# Tuning a nanobody against a bacterial ABM domain-containing protein

The target is a bacterial ABM domain-containing protein: MSNEDLVFYVKLHVKPERVDEWREAVTEIIEKMSREDSFVSCQLHRDAQDPNLFTLYERWREPSVEVFLQRQAKPYREAYEARLPELLQRPREPAVLVPLGEWHRRD

The starting nanobody, numbered sequentially along its chain, is: QLQLVESGGGLVQAGGSMRLSCAASGSISNDLMGWHRQAPGKQRELVAAILGGRINYDDSVKGRFTISRDNTKNTVYLQMNSLKVEDTAVYYCARVKLTDLFKKYWGQGTQVTVSS

Co-folded model of the target and the binder:
């Protein structure tokens, strides 16, 4: 694990009537992001009790938020970013996390 | 209205020091704030950025420049020491709100000229 990886935790409150549309849109953009050289991983989850609350855990091999924004301001993000306010109940809630450790099952 | 106003630029001899200020409208406590510079004929490049307690510097300025902020005054500073002729540029303040990471707000810029 790299302590210098950039980690985002993003909460999204999606409008109930737009969940399927958002799921399709976010899946499409994640697939495109997954081809970037600095992409490490993205996990998409839905809250177990709130069917309209979703979270993304994104990990990027980028040295900072500023460098990420410069390198990852890709044209394929523009349509998603423009549509997102229509799909959400409120603006998304991002946080920048500092990796402190990662543990996996040992064999 | 999100406004950023830089000040403190001017002419300085190589080896000297200068402090830039960037006054922001509204609270900056939860924002990514930064300084960029653009030398004649070059692309605008990142100099330093601050988000919460996290700071990032371009390698060319590490150890010489210090970014800081005063959240009570909504102001970001760039302390520039050991200035070199190659630091000559227009310096711009930048602001990014975390709720919309791909939208960057810029100040008007302030000229820094380092003479030998």

All structures and effects described here come from computation, not from experiment.

## 1. R54H

R54H, in CDR2, is expected to leave affinity about where it is. The arginine only grazes target V96 and V98, and the histidine finds no steady partner, so little is lost or gained. The starting design remains the baseline.

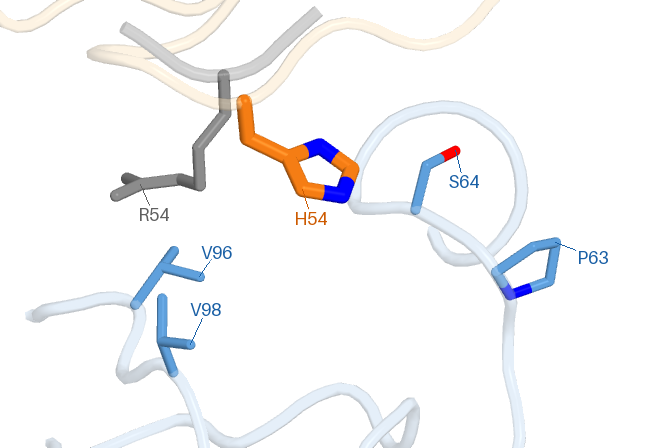
R54H, with the old side chain gray, the new one orange, and target P63, S64, V96 and V98 blue. The close-ups each come from a single predicted structure, whose polar contacts are dashed; the description keeps to bonds found in a majority of the models.

## 2. L51V and L98I

Pairing L51V in CDR2 with L98I in CDR3 is expected to reduce affinity. In the baseline, L51 rests on target V96 and L98 brushes target P94. The variant cannot be placed reliably on the target, so there are no new contacts to explain the loss. Neither mutation is kept.

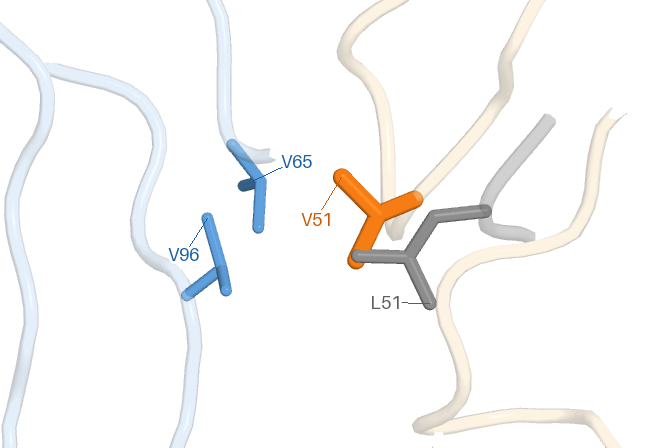
L51V beside target V65 and V96.

## 3. L51Y and N56H

No real change in affinity is expected from L51Y with N56H, both in CDR2. The tyrosine lies on target V96 as the leucine does, while the histidine extends a glancing contact with target S64 into packing against P63, S64 and V67. Binder R54 gains hydrogen bonds to the target backbone, but binder L101 leaves target F8. The added contacts bring no net benefit, and the baseline stands.

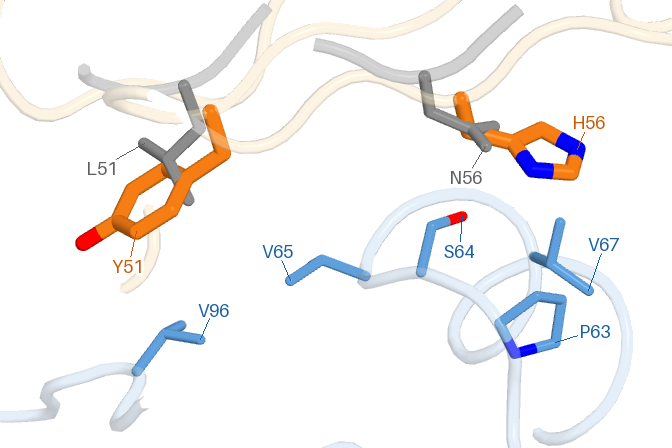
N56H and L51Y with target P63, S64, V65, V67 and V96.

## 4. T99F

The CDR3 mutation T99F is expected to be neutral for affinity. Where the threonine hardly reaches target R92 and P94, the phenylalanine lies against P91 and R92 and hydrogen-bonds to R92 through its backbone. The contacts do not explain why this closer fit earns nothing, and T99 stays.

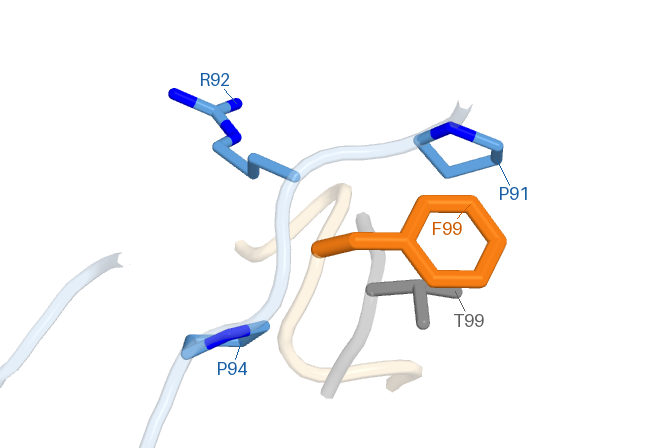
T99F next to target P91, R92 and P94.

## 5. A49M and L98I

Together, A49M in CDR2 and L98I in CDR3 are expected to reduce affinity, and both are dropped. A49 and L98 sit just within reach of target E66 and P94, respectively, and the variant has no dependable binding geometry. L98I also appears in variant 2, which casts suspicion on a β-branched side chain here, but neither variant isolates it.

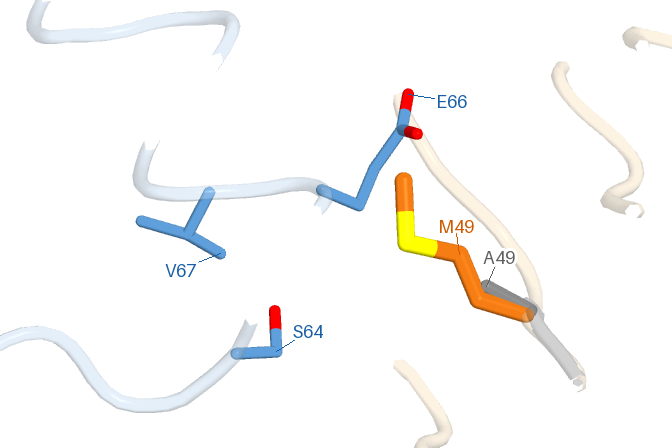
A49M near target S64, E66 and V67, with the variant laid onto the baseline pose.

## 6. K104R

K104R, in CDR3, is expected to enhance affinity. Both side chains form a salt bridge with E66, on a target helix, so charge and partner are unchanged. The gain may be geometric, since the flat guanidinium group reaches farther and offers a carboxylate more hydrogen-bonding options. This variant becomes the baseline.

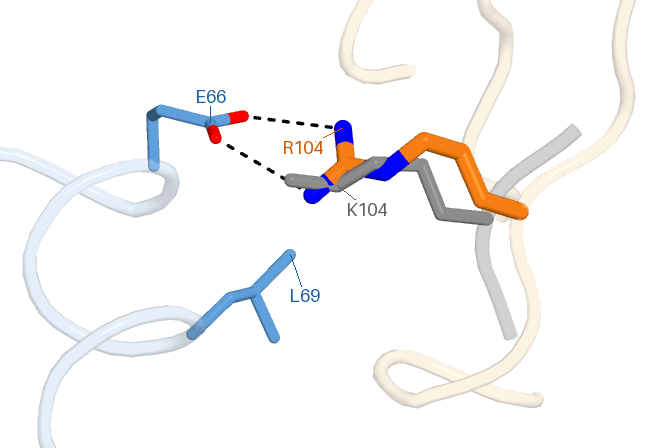
K104R with target E66 and L69.

## 7. N56E

In CDR2, N56E is expected to enhance affinity and is carried forward. The asparagine only skims target S64, E66 and V67, whereas the glutamate makes a hydrogen bond to S64. Its extra length probably brings an acceptor within range of the serine, and its charge appears tolerable despite the nearby target E66.

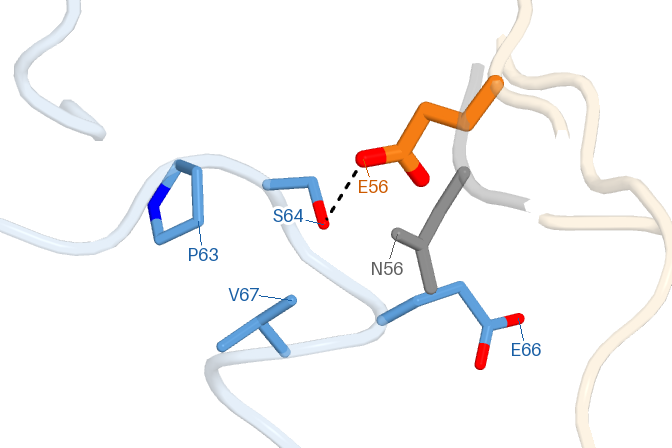
N56E among target P63, S64, E66 and V67.

## 8. L51Y and T99S

Combining L51Y in CDR2 with T99S in CDR3 is expected to enhance affinity. Y51 covers target V65 and V96, as the leucine does. S99 keeps the backbone hydrogen bond to target R92 but gives up the threonine's contact with P94. Elsewhere, binder E56 settles against target V67, and binder L101 against target F68. A broader ring over the two valines may help, though the mutations' effects cannot be separated. Both join the baseline.

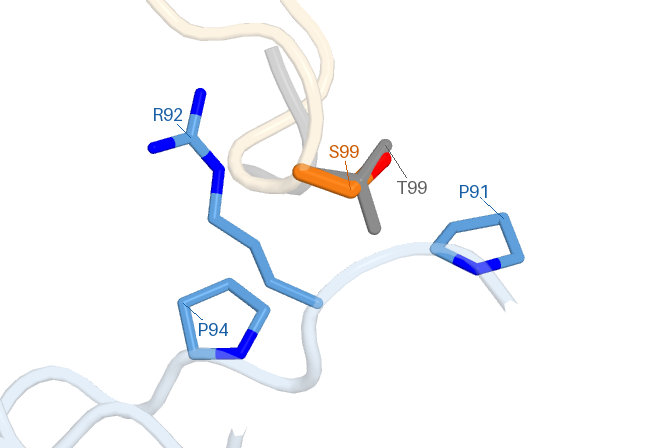
T99S beside target P91, R92 and P94.

## 9. F102Y

Adding a hydroxyl in CDR3 with F102Y is expected to reduce affinity. The phenylalanine nestles among target F68, L69, Q72, A73 and R77. The tyrosine hydrogen-bonds to R77 and reaches E81, but leaves F68 and Q72, and binder L101 also loses target F68. The hydroxyl seems to draw the ring out of a partly hydrophobic seat, at a cost the new bond does not repay. F102 is retained.

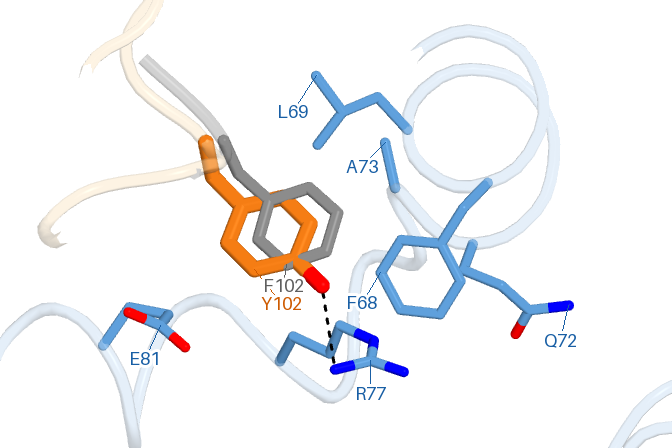
F102Y with target F68, L69, Q72, A73, R77 and E81.

## 10. S99G and F102I

The CDR3 pair S99G and F102I is expected to reduce affinity sharply. Glycine preserves the backbone bond to target R92, but isoleucine abandons all of the phenylalanine's partners and rests only on target E81. Binder R54 and L101 lose contacts too. The missing ring is the likelier cause, although glycine may also loosen the loop. The baseline is unchanged.

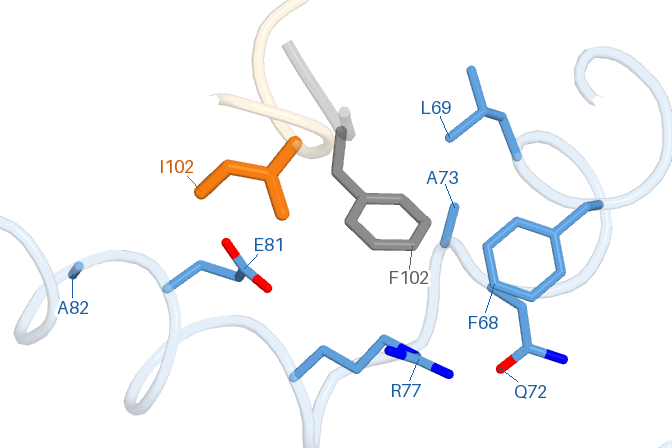
F102I with target F68, L69, Q72, A73, R77, E81 and A82.

## 11. R54L

Affinity is expected to hold steady with R54L in CDR2. In this baseline, the arginine lies on target S64 and hydrogen-bonds to the backbone of E4 and P63, while the leucine merely grazes target V96 and V98. Some packing elsewhere goes too, though binder S99 closes onto target R92. The arginine's bonds may be worth little because water competes for these loop sites. The mutation is not adopted.

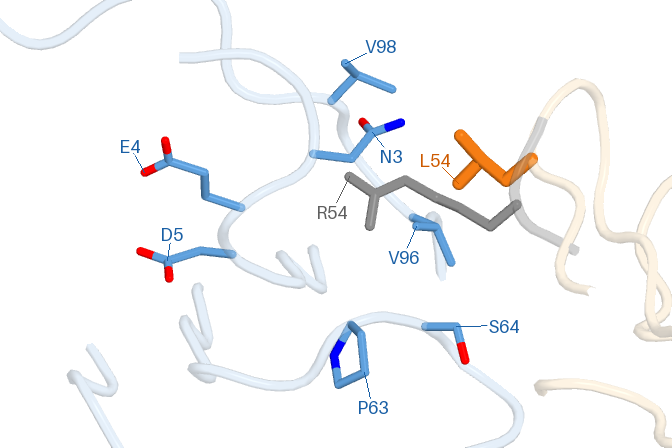
R54L with target E4, P63, S64, V96 and V98.

## 12. R54Y and F102H

A variant carrying R54Y in CDR2 and F102H in CDR3 is expected to reduce affinity. Y54 trades the arginine's loop contacts for packing on target V65 and V96 and a bond to the V65 backbone, and neighboring CDR2 contacts rearrange. H102, like the isoleucine, touches only target E81. This again suggests that position 102 needs a large nonpolar ring, but R54Y may share the cost. Neither is kept.

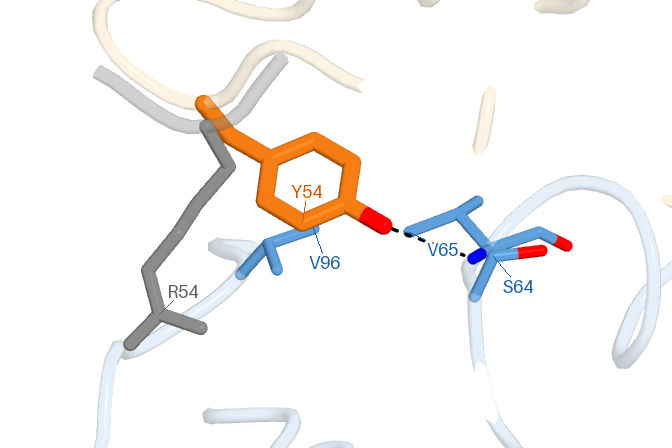
R54Y near target S64, V65 and V96, with the old binder laid onto the new pose.

## 13. Y51F and S99Y

Y51F in CDR2 and S99Y in CDR3 are jointly expected to enhance affinity, and they form the new baseline. F51 still covers target V65 and V96, so that packing needs no hydroxyl. Y99 keeps the backbone bond to target R92 and spreads across P91, R92 and P94, while binder L98 gains target V96. Aromatic rings sit well against prolines, but T99F is neutral in an earlier background, so a ring at 99 may not be the whole explanation.

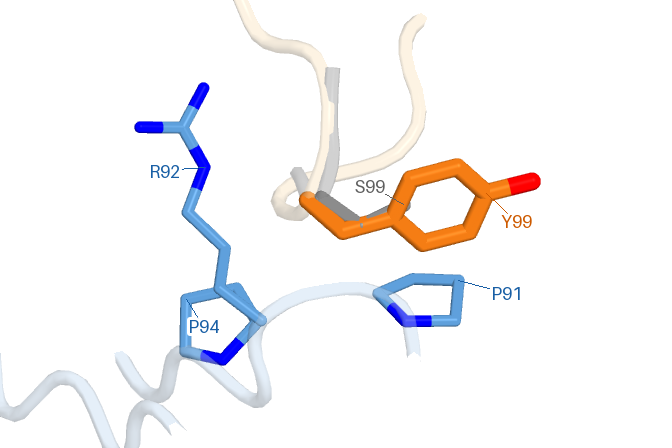
S99Y alongside target P91, R92 and P94.

## 14. E56T and L101W

Introducing E56T in CDR2 with L101W in CDR3 is expected to enhance affinity. T56 packs less widely than the glutamate, but keeps the hydrogen bond to target S64 and removes a negative charge beside target E66. L101 touches target F8, F68 and L69, whereas the tryptophan spans L69, Q72, R77 and E81 and hydrogen-bonds to E81.

Binder D100 also no longer sits close to the like-charged target E81, and N30 in CDR1 gains a bond to the backbone of target P94. Broader packing and reduced repulsion could both contribute, and the two mutations are carried forward.

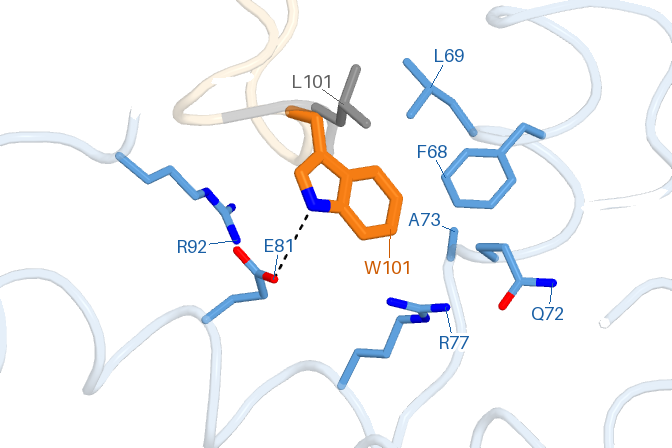
L101W with target F68, L69, Q72, R77 and E81.

## 15. V96Y

V96Y, in the binder's CDR3, is expected to reduce affinity greatly. The valine rests on target L69, and the tyrosine keeps that contact while adding packing and a hydrogen bond to target E66. Despite some other gains, binder L32 comes off target L69, F51 comes off target V65, and N30 loses its bond to target P94. The ring is probably too bulky here and pries the surrounding contacts apart. The baseline keeps its valine.

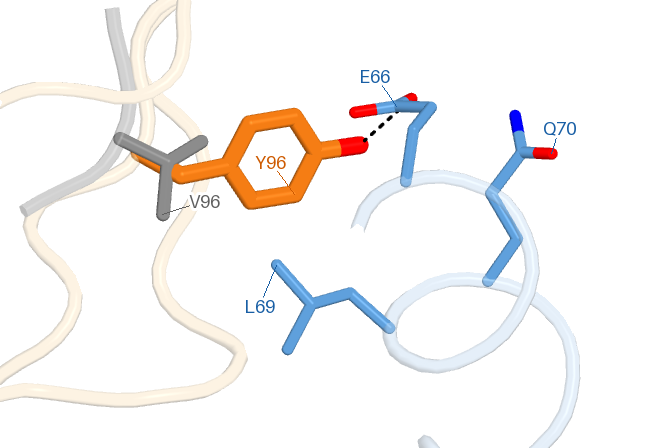
Binder V96Y with target E66, L69 and Q70.

## 16. W101E

A large reduction in affinity is expected from W101E in CDR3. The glutamate forms a salt bridge with target R92 and bonds to its backbone, but forfeits all the tryptophan's packing and puts a negative charge near target E81. Binder N30 and L32 also lose contacts. Lost burial and repulsion plausibly outweigh the new ion pair, and W101 stays.

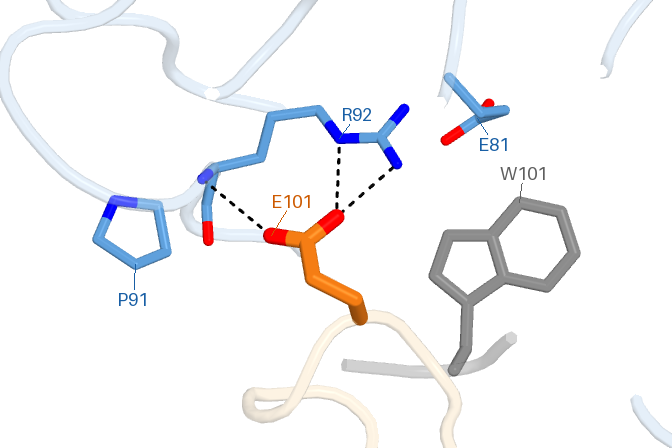
W101E near target E81, P91 and R92, with the old binder laid onto the new pose.

## What this target wants from a binder

The best design is variant 14, whose predicted affinity is far above that of the start. It carries L51F, N56T, T99Y, L101W and K104R.

Final sequence: QLQLVESGGGLVQAGGSMRLSCAASGSISNDLMGWHRQAPGKQRELVAAIFGGRITYDDSVKGRFTISRDNTKNTVYLQMNSLKVEDTAVYYCARVKLYDWFKRYWGQGTQVTVSS

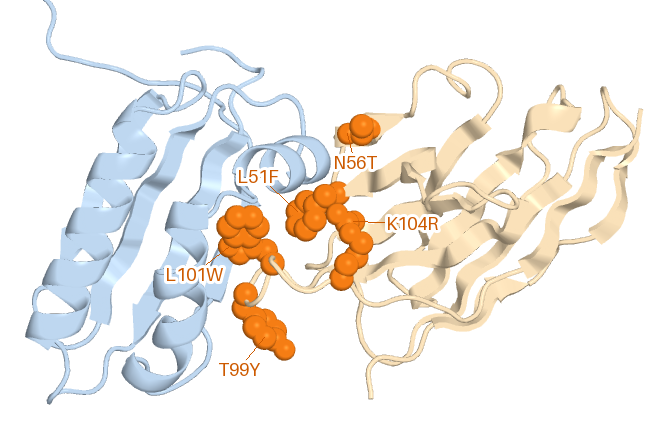
The final complex, with the target pale blue, the binder pale orange, and side chains that differ from the start as orange spheres.

The predictions favor large aromatic side chains in CDR3 against the target's helical face. Binder W101 covers target L69, Q72, R77 and E81, and F102 now lies beside it on R77, E78 and E81. Around target E66 and L69, they favor arginine at binder position 104 for the salt bridge and a compact valine at 96, supported by packing from binder L32, L46 and A49.

On the flanks, the favored combination has an aromatic ring at 51 over target V65 and V96, a hydrogen-bonding side chain at 56 for target S64, and tyrosine at 99 along target P91, R92 and P94. Most of these arrive in paired mutations, so their individual worth is uncertain. Binder position 54 appears fairly tolerant.

The predictions disfavor a bulky ring at binder position 96, an acid at 101, and every tested variant that replaces F102 or carries L98I. Added hydrogen bonds or salt bridges tend not to pay when they displace established packing.